The target was trafficking protein particle complex subunit 2-like protein from Neocallimastigaceae.

Target sequence: MSLTAALNTLTKISCVAIIGKMNNPMFIKNYSNEVDELKFHYLANISCDLIEAKINQTKYNDSYLGLLYIMEDLAVYGYLTNTKMKIIIILTISINPVKDMEMKQIFKKVHGVYSNLISNPFYDPDSRNTITSTSFIKGVDKIVNTSFQNDVSYS

Starting minibinder sequence: SIEEEMKEALEELAKIFGEYPDKIPEDHRKIFADIAEDAKKTGDYAKALIKVQRLIVAQGKSPDYLEKQASEALKKGEFKKFVELIEEMILQ

Predicted complex (target, then binder):
Amino acid sequence: MSLTAALNTLTKISCVAIIGKMNNPMFIKNYSNEVDELKFHYLANISCDLIEAKINQTKYNDSYLGLLYIMEDLAVYGYLTNTKMKIIIILTISINPVKDMEMKQIFKKVHGVYSNLISNPFYDPDSRNTITSTSFIKGVDKIVNTSFQNDVSYS
Amino acid sequence: SIEEEMKEALEELAKIFGEYPDKIPEDHRKIFADIAEDAKKTGDYAKALIKVQRLIVAQGKSPDYLEKQASEALKKGEFKKFVELIEEMILQ
């Protein structure tokens, strides 16, 4: 990647994954046109190990775990809920920095959409292993589509 | 050449990462090692410098003005200034 091409790359969410307490994938959605879906499944799987390692190394009382790994053009961020559900958000790498507060807010929004889903008394408990709710998917899509909208190319 | 300047900047960053092991978490030191190895294999030093910036910003210890200055230095191709700013961010 040339420096000029790097200056024109914008930050965006490439993948959102939700992994249950038993390390079961509940939701993995690819928002990239260029990255193979199997790669995001791989990154989600190794993220579980990285989350466990980070928790064991520190006395964590914050759900936000921050940057877990950088691979190729992707930065992987982690979040652990109090129920031990893992949320993984994968970003494209861009020259514009991403603030911790901004990432924390995105994770809290995604967790909020999930919390709304499971608080619905008509939600089927058996579907909690794989999330197929259209309202949940649309909620995550909206978060993805509205994040990082203020990034600009260098000129 | 600009490519040689970026390579030299990454080499200076490697020295800085080795100088302050107590300032950089072990998992971030491993991520840096992967960034440096990838740069050697691909020759893409611009991407490597961008990844180092992401790594240090993710530590969450740096004031916003330093993060902005480092980003601007990288955008302007001021690689020596960028390295100095990254070192200052590590020392926070």

However plausible, the structures and binding effects described here were computed, not measured.

Due to the binder mutation I31->Y, the predicted interaction was severely undermined relative to the starting design, which served as the template (the best design so far). In helix 2, I31 had rested against target I70, whereas the tyrosine design could not be placed reliably on the target. A large aromatic ring probably did not fit the space that suited isoleucine.

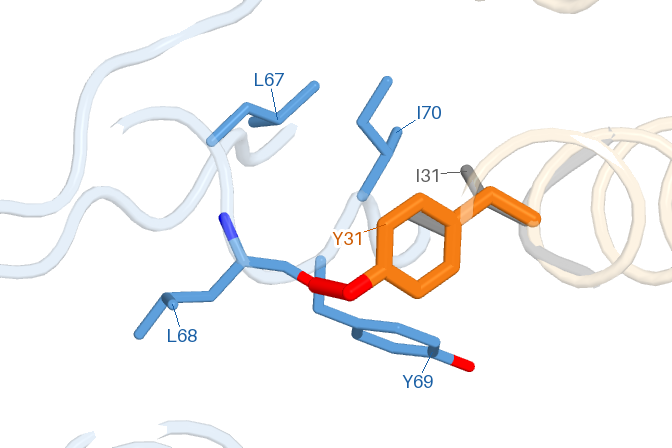
I31->Y beside target L67, L68, Y69 and I70, with the old side chain gray, the new one orange and target residues blue. Here and below, any dashes link polar atoms that lie close in one sampled model; the text counts only contacts that most of the models share.

In the I50->K design, the modelled bond with the target was far weaker than in the template. I50, in helix 3, had made hydrophobic contact with target A6 and I95. Lysine gave no trustworthy binding mode, likely because it brought a charge into a nonpolar patch.

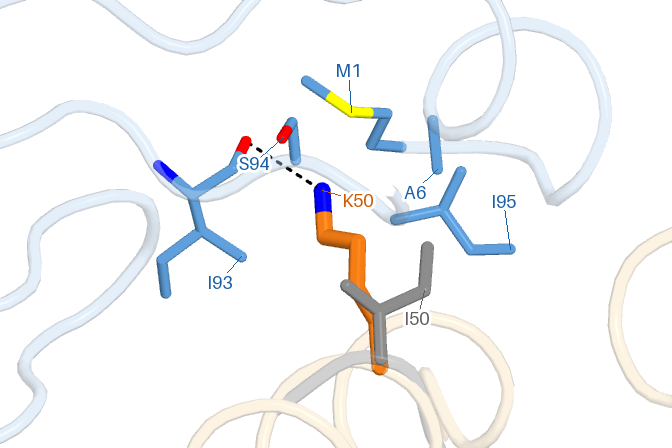
I50->K with target M1, A6, I93, S94 and I95.

The K47->V design's predicted affinity, compared with that of the template, was much lower. K47 in helix 3 had lain against target M1 and D73 and formed a salt bridge with the latter. With valine, the arrangement of the complex was uncertain. The loss of charge and reach may have been responsible, along with valine's poorer fit to a helix.

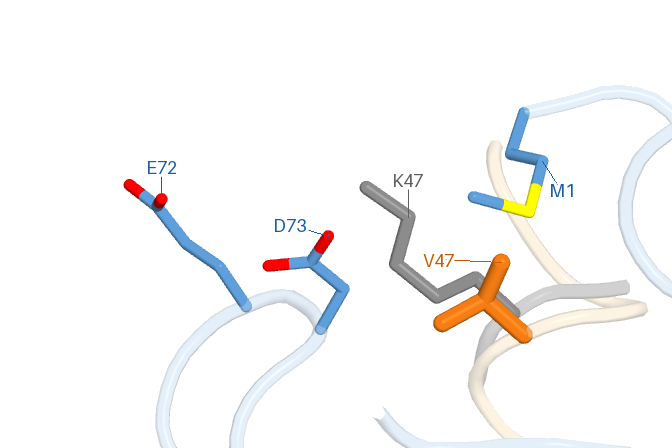
K47->V with target M1, E72 and D73.

For mutation K75->R, predicted binding was essentially unchanged, and the template was kept. At this helix 4 position, both long, positive side chains touched target L7, I95 and Y154 and hydrogen-bonded to target N96. Elsewhere, binder I50 lost contact with target I95 and binder R54 lost its hydrogen bond to target Y77, at no evident net cost.

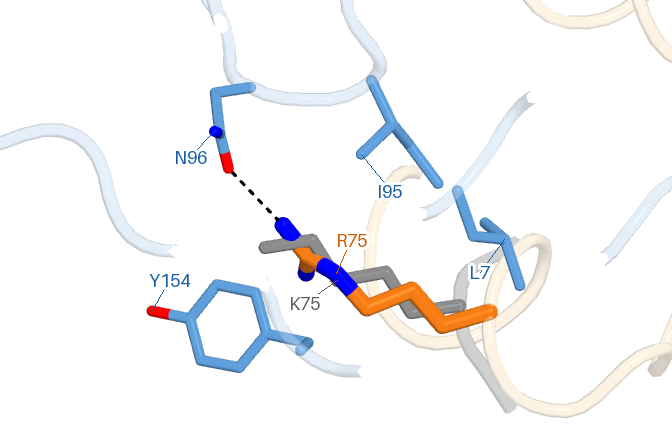
K75->R with target L7, I95, N96 and Y154.

Benchmarked against the template, the K51->M design ranked far lower for predicted binding. K51 in helix 3 had leaned on target I70 and donated a hydrogen bond to the backbone of target E72. Methionine offered similar length but no donor, which may partly explain why no dependable complex emerged.

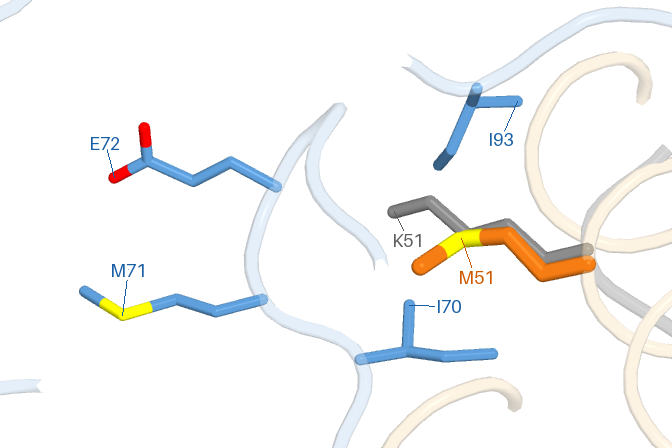
K51->M with target I70, M71, E72 and I93.

The A58->Q mutation sharply reduced computed affinity for the target. The methyl group of A58, in helix 3, had sat against target L67, and glutamine left the binder without a well-defined placement. The two surfaces perhaps met too closely there to admit a longer, polar side chain.

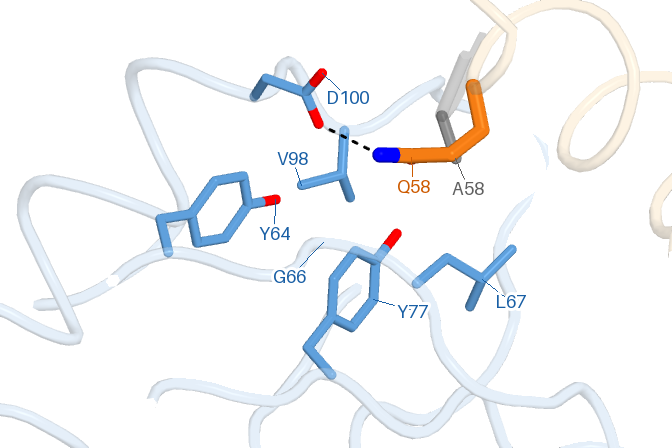
A58->Q with target Y64, G66, L67, Y77, V98 and D100.

Due to I31->V, the modelled interaction was greatly weakened. Valine was only one carbon smaller than the isoleucine that had touched target I70, yet the design had no convincing docked structure. Taken with the tyrosine result, this suggested that the helix 2 site tolerated neither added bulk nor reduced reach.

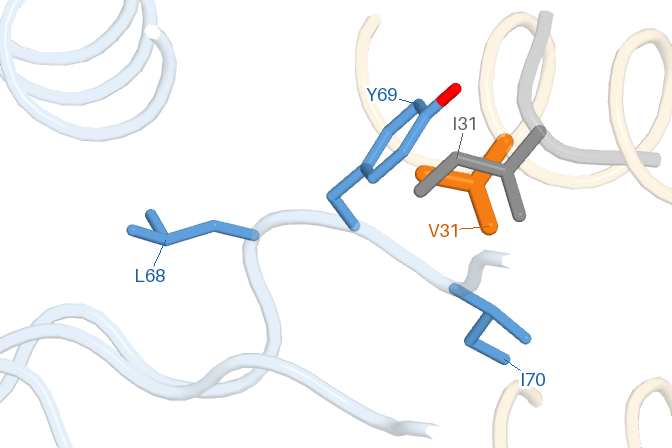
I31->V with target L68, Y69 and I70.

In the L55->M design, the predicted bond with the target was stronger than in the template, so it became the new template. Both leucine and methionine only grazed target L67 from helix 3. Elsewhere, binder I31 gained a contact with that same leucine, while binder R54 lost its hydrogen bond to target Y77. The flexible, unbranched methionine may have let its neighbours settle closer, but its own contacts did not explain the gain.

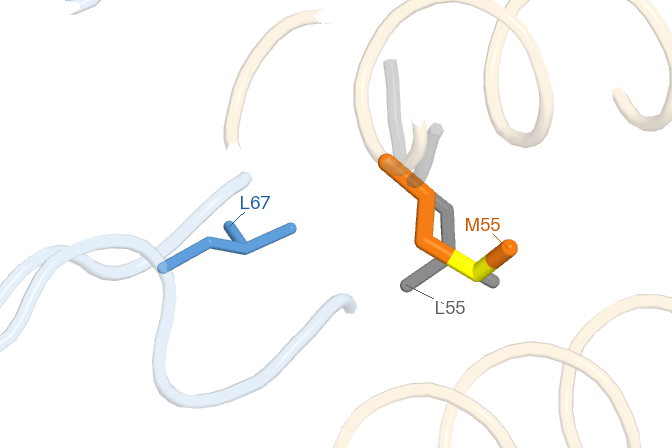
L55->M with target L67.

Compared with that of the new template, the I31->T design's expected affinity was far lower. I31 had by now been nestled against target L67, Y69 and I70, and threonine yielded no reliable complex. It kept the branched shape but was shorter and more polar, presumably a poor match for this hydrophobic stretch of target strand.

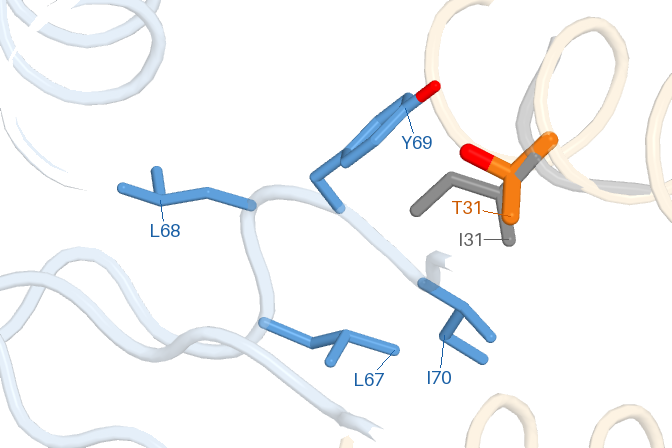
I31->T, laid onto the earlier design's pose, with target L67, L68, Y69 and I70.

For mutation K51->R, the prediction was much weaker binding than the template's. Lysine had contacted target I70 and I93 while hydrogen-bonding to the backbone of target E72. Arginine retained both charge and donor groups, but its binding mode was unresolved. Since methionine had also fared badly, the site seemed to need lysine's particular combination of a slim chain and a compact charged tip.

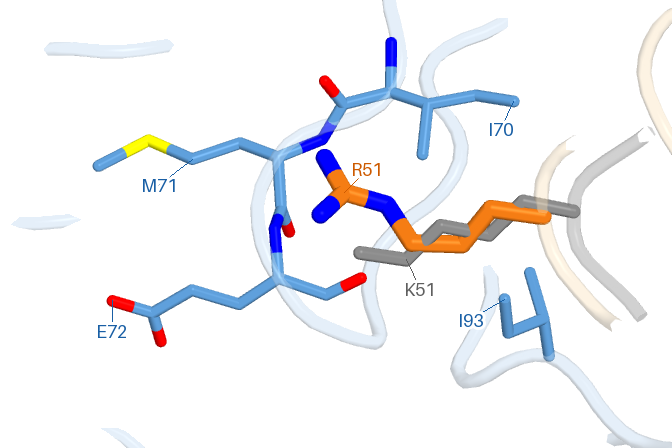
K51->R with target I70, M71, E72 and I93.

Set against the template, the L74->I design ranked about equally for modelled binding and was not carried forward. Either isomer reached target I95 from helix 4, suggesting some latitude in shape at this hydrophobic contact. Binder R54 gained a hydrogen bond to the backbone of target S94, while binder K75 lost its bond to target N96.

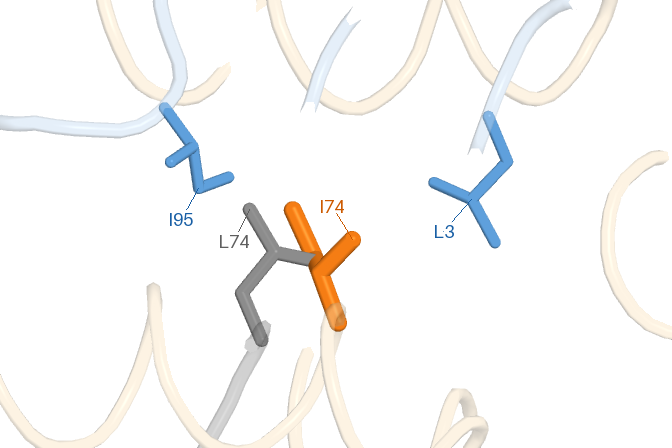
L74->I with target L3 and I95.

The G60->S mutation strongly reduced predicted affinity for the target. G60, in the loop after helix 3, had merely brushed target D100, and the serine design could not be positioned with any certainty. So faint a contact did not account for the loss. The loop may have relied on backbone angles that glycine adopts more easily than other residues.

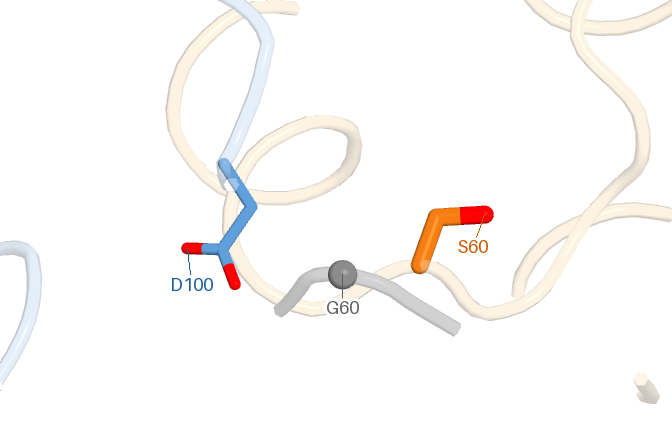
G60->S, laid onto the earlier design's pose, with target D100.

Due to R54->Q, the predicted interaction was greatly reinforced, and the mutation joined L55->M in the template. In the previous template, this helix 3 arginine had only rested against target V98. Glutamine touched both P97 and V98 of the target and hydrogen-bonded to Y77 and the V98 backbone. Its shorter, neutral amide, able to both donate and accept, apparently matched these polar groups better. Binder Q53 also gained contact with target P97, although binder I50 and K51 drew away from target A6 and I93, respectively.

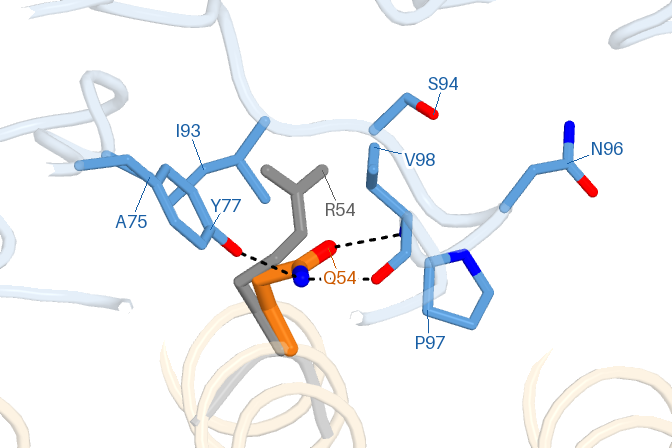
R54->Q with target A75, Y77, I93, S94, N96, P97 and V98.

In the M55->Q design, the computed bond with the target was weaker than in the template, so methionine stayed. Both side chains made only glancing contact with target L67, but binder S71 lost a hydrogen bond to the backbone of target I95. A polar amide was plausibly less welcome than methionine beside the target leucine, though the direct contacts showed no difference.

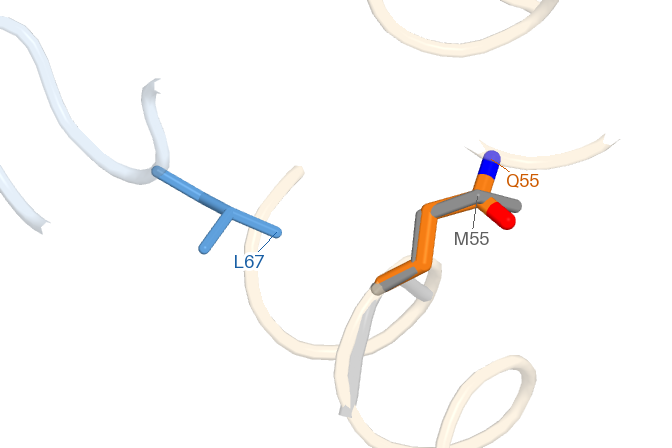
M55->Q with target L67.

The Q54->E design's modelled affinity fell far below that of the template. Glutamate kept the hydrogen bond to target Y77 but lost the packing against target P97 and V98 and the bond to the V98 backbone. Although nearly identical in shape to glutamine, it was charged and lacked a donor. With arginine also inferior, the site appeared to prefer a neutral amide to either charge.

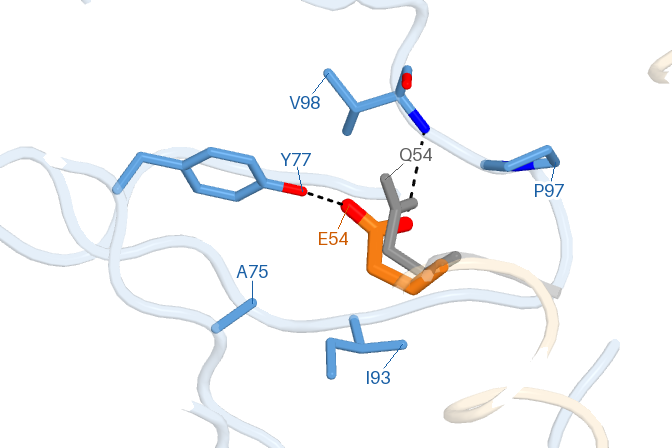
Q54->E with target A75, Y77, I93, P97 and V98.

For mutation A46->L, predicted binding improved relative to the template, and the leucine was kept. Alanine in helix 3 had scarcely reached target L3, whereas leucine packed against it, probably covering more hydrophobic surface near the target's N-terminus. Binder I50 and Q54 gained contacts with target S94 and I93, respectively, while binder S71 lost its hydrogen bond to the backbone of target I95. That bond therefore seemed dispensable.

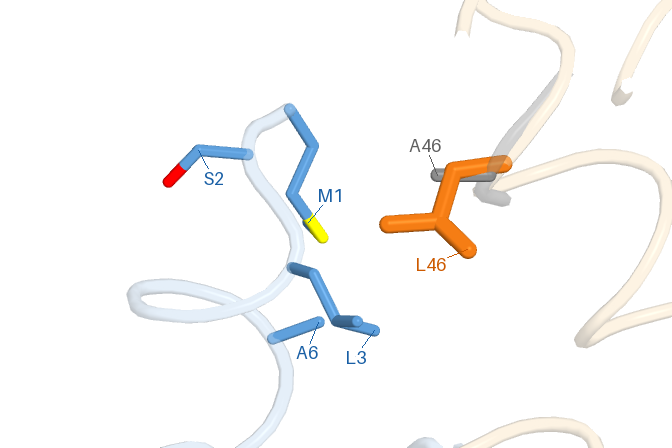
A46->L with target M1, S2, L3 and A6.

The best design overall was A46->L/R54->Q/L55->M, which had a confidently modelled interface and ranked far above the starting design for predicted binding.

Final sequence: SIEEEMKEALEELAKIFGEYPDKIPEDHRKIFADIAEDAKKTGDYLKALIKVQQMIVAQGKSPDYLEKQASEALKKGEFKKFVELIEEMILQ

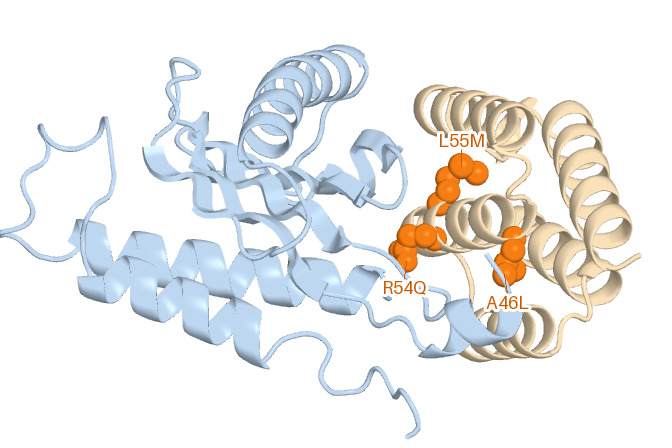
The whole final complex, with the target pale blue, the binder pale orange and the side chains that differ from the start as orange spheres.

Against this target, the predictions favored an interface carried mainly by binder helix 3. The largest gain came from a neutral glutamine at binder position 54, hydrogen-bonded to target Y77 and the V98 backbone. Around it, they favored hydrophobic side chains on the binder: leucine at 46 for target L3, methionine at 55 for target L67, isoleucine at 50 for target S94 and I95, and isoleucine at 31 for target L67, Y69 and I70. They also favored keeping binder A58 and G60 small and retaining lysine at 51 and 47, although K47 was not among the final contacts.

Helix 4 was more forgiving, accepting leucine or isoleucine at 74 and lysine or arginine at 75. Salt bridges from binder D27 to target K54, and from binder D64 and E67 to target K99, were present in the final model but were never tested. The binder changes to avoid, by these predictions, were a charge at 50 or 54, a bulkier, shorter or more polar residue at 31, valine at 47, glutamine at 55 or 58, serine at 60, and even close substitutes for lysine at 51.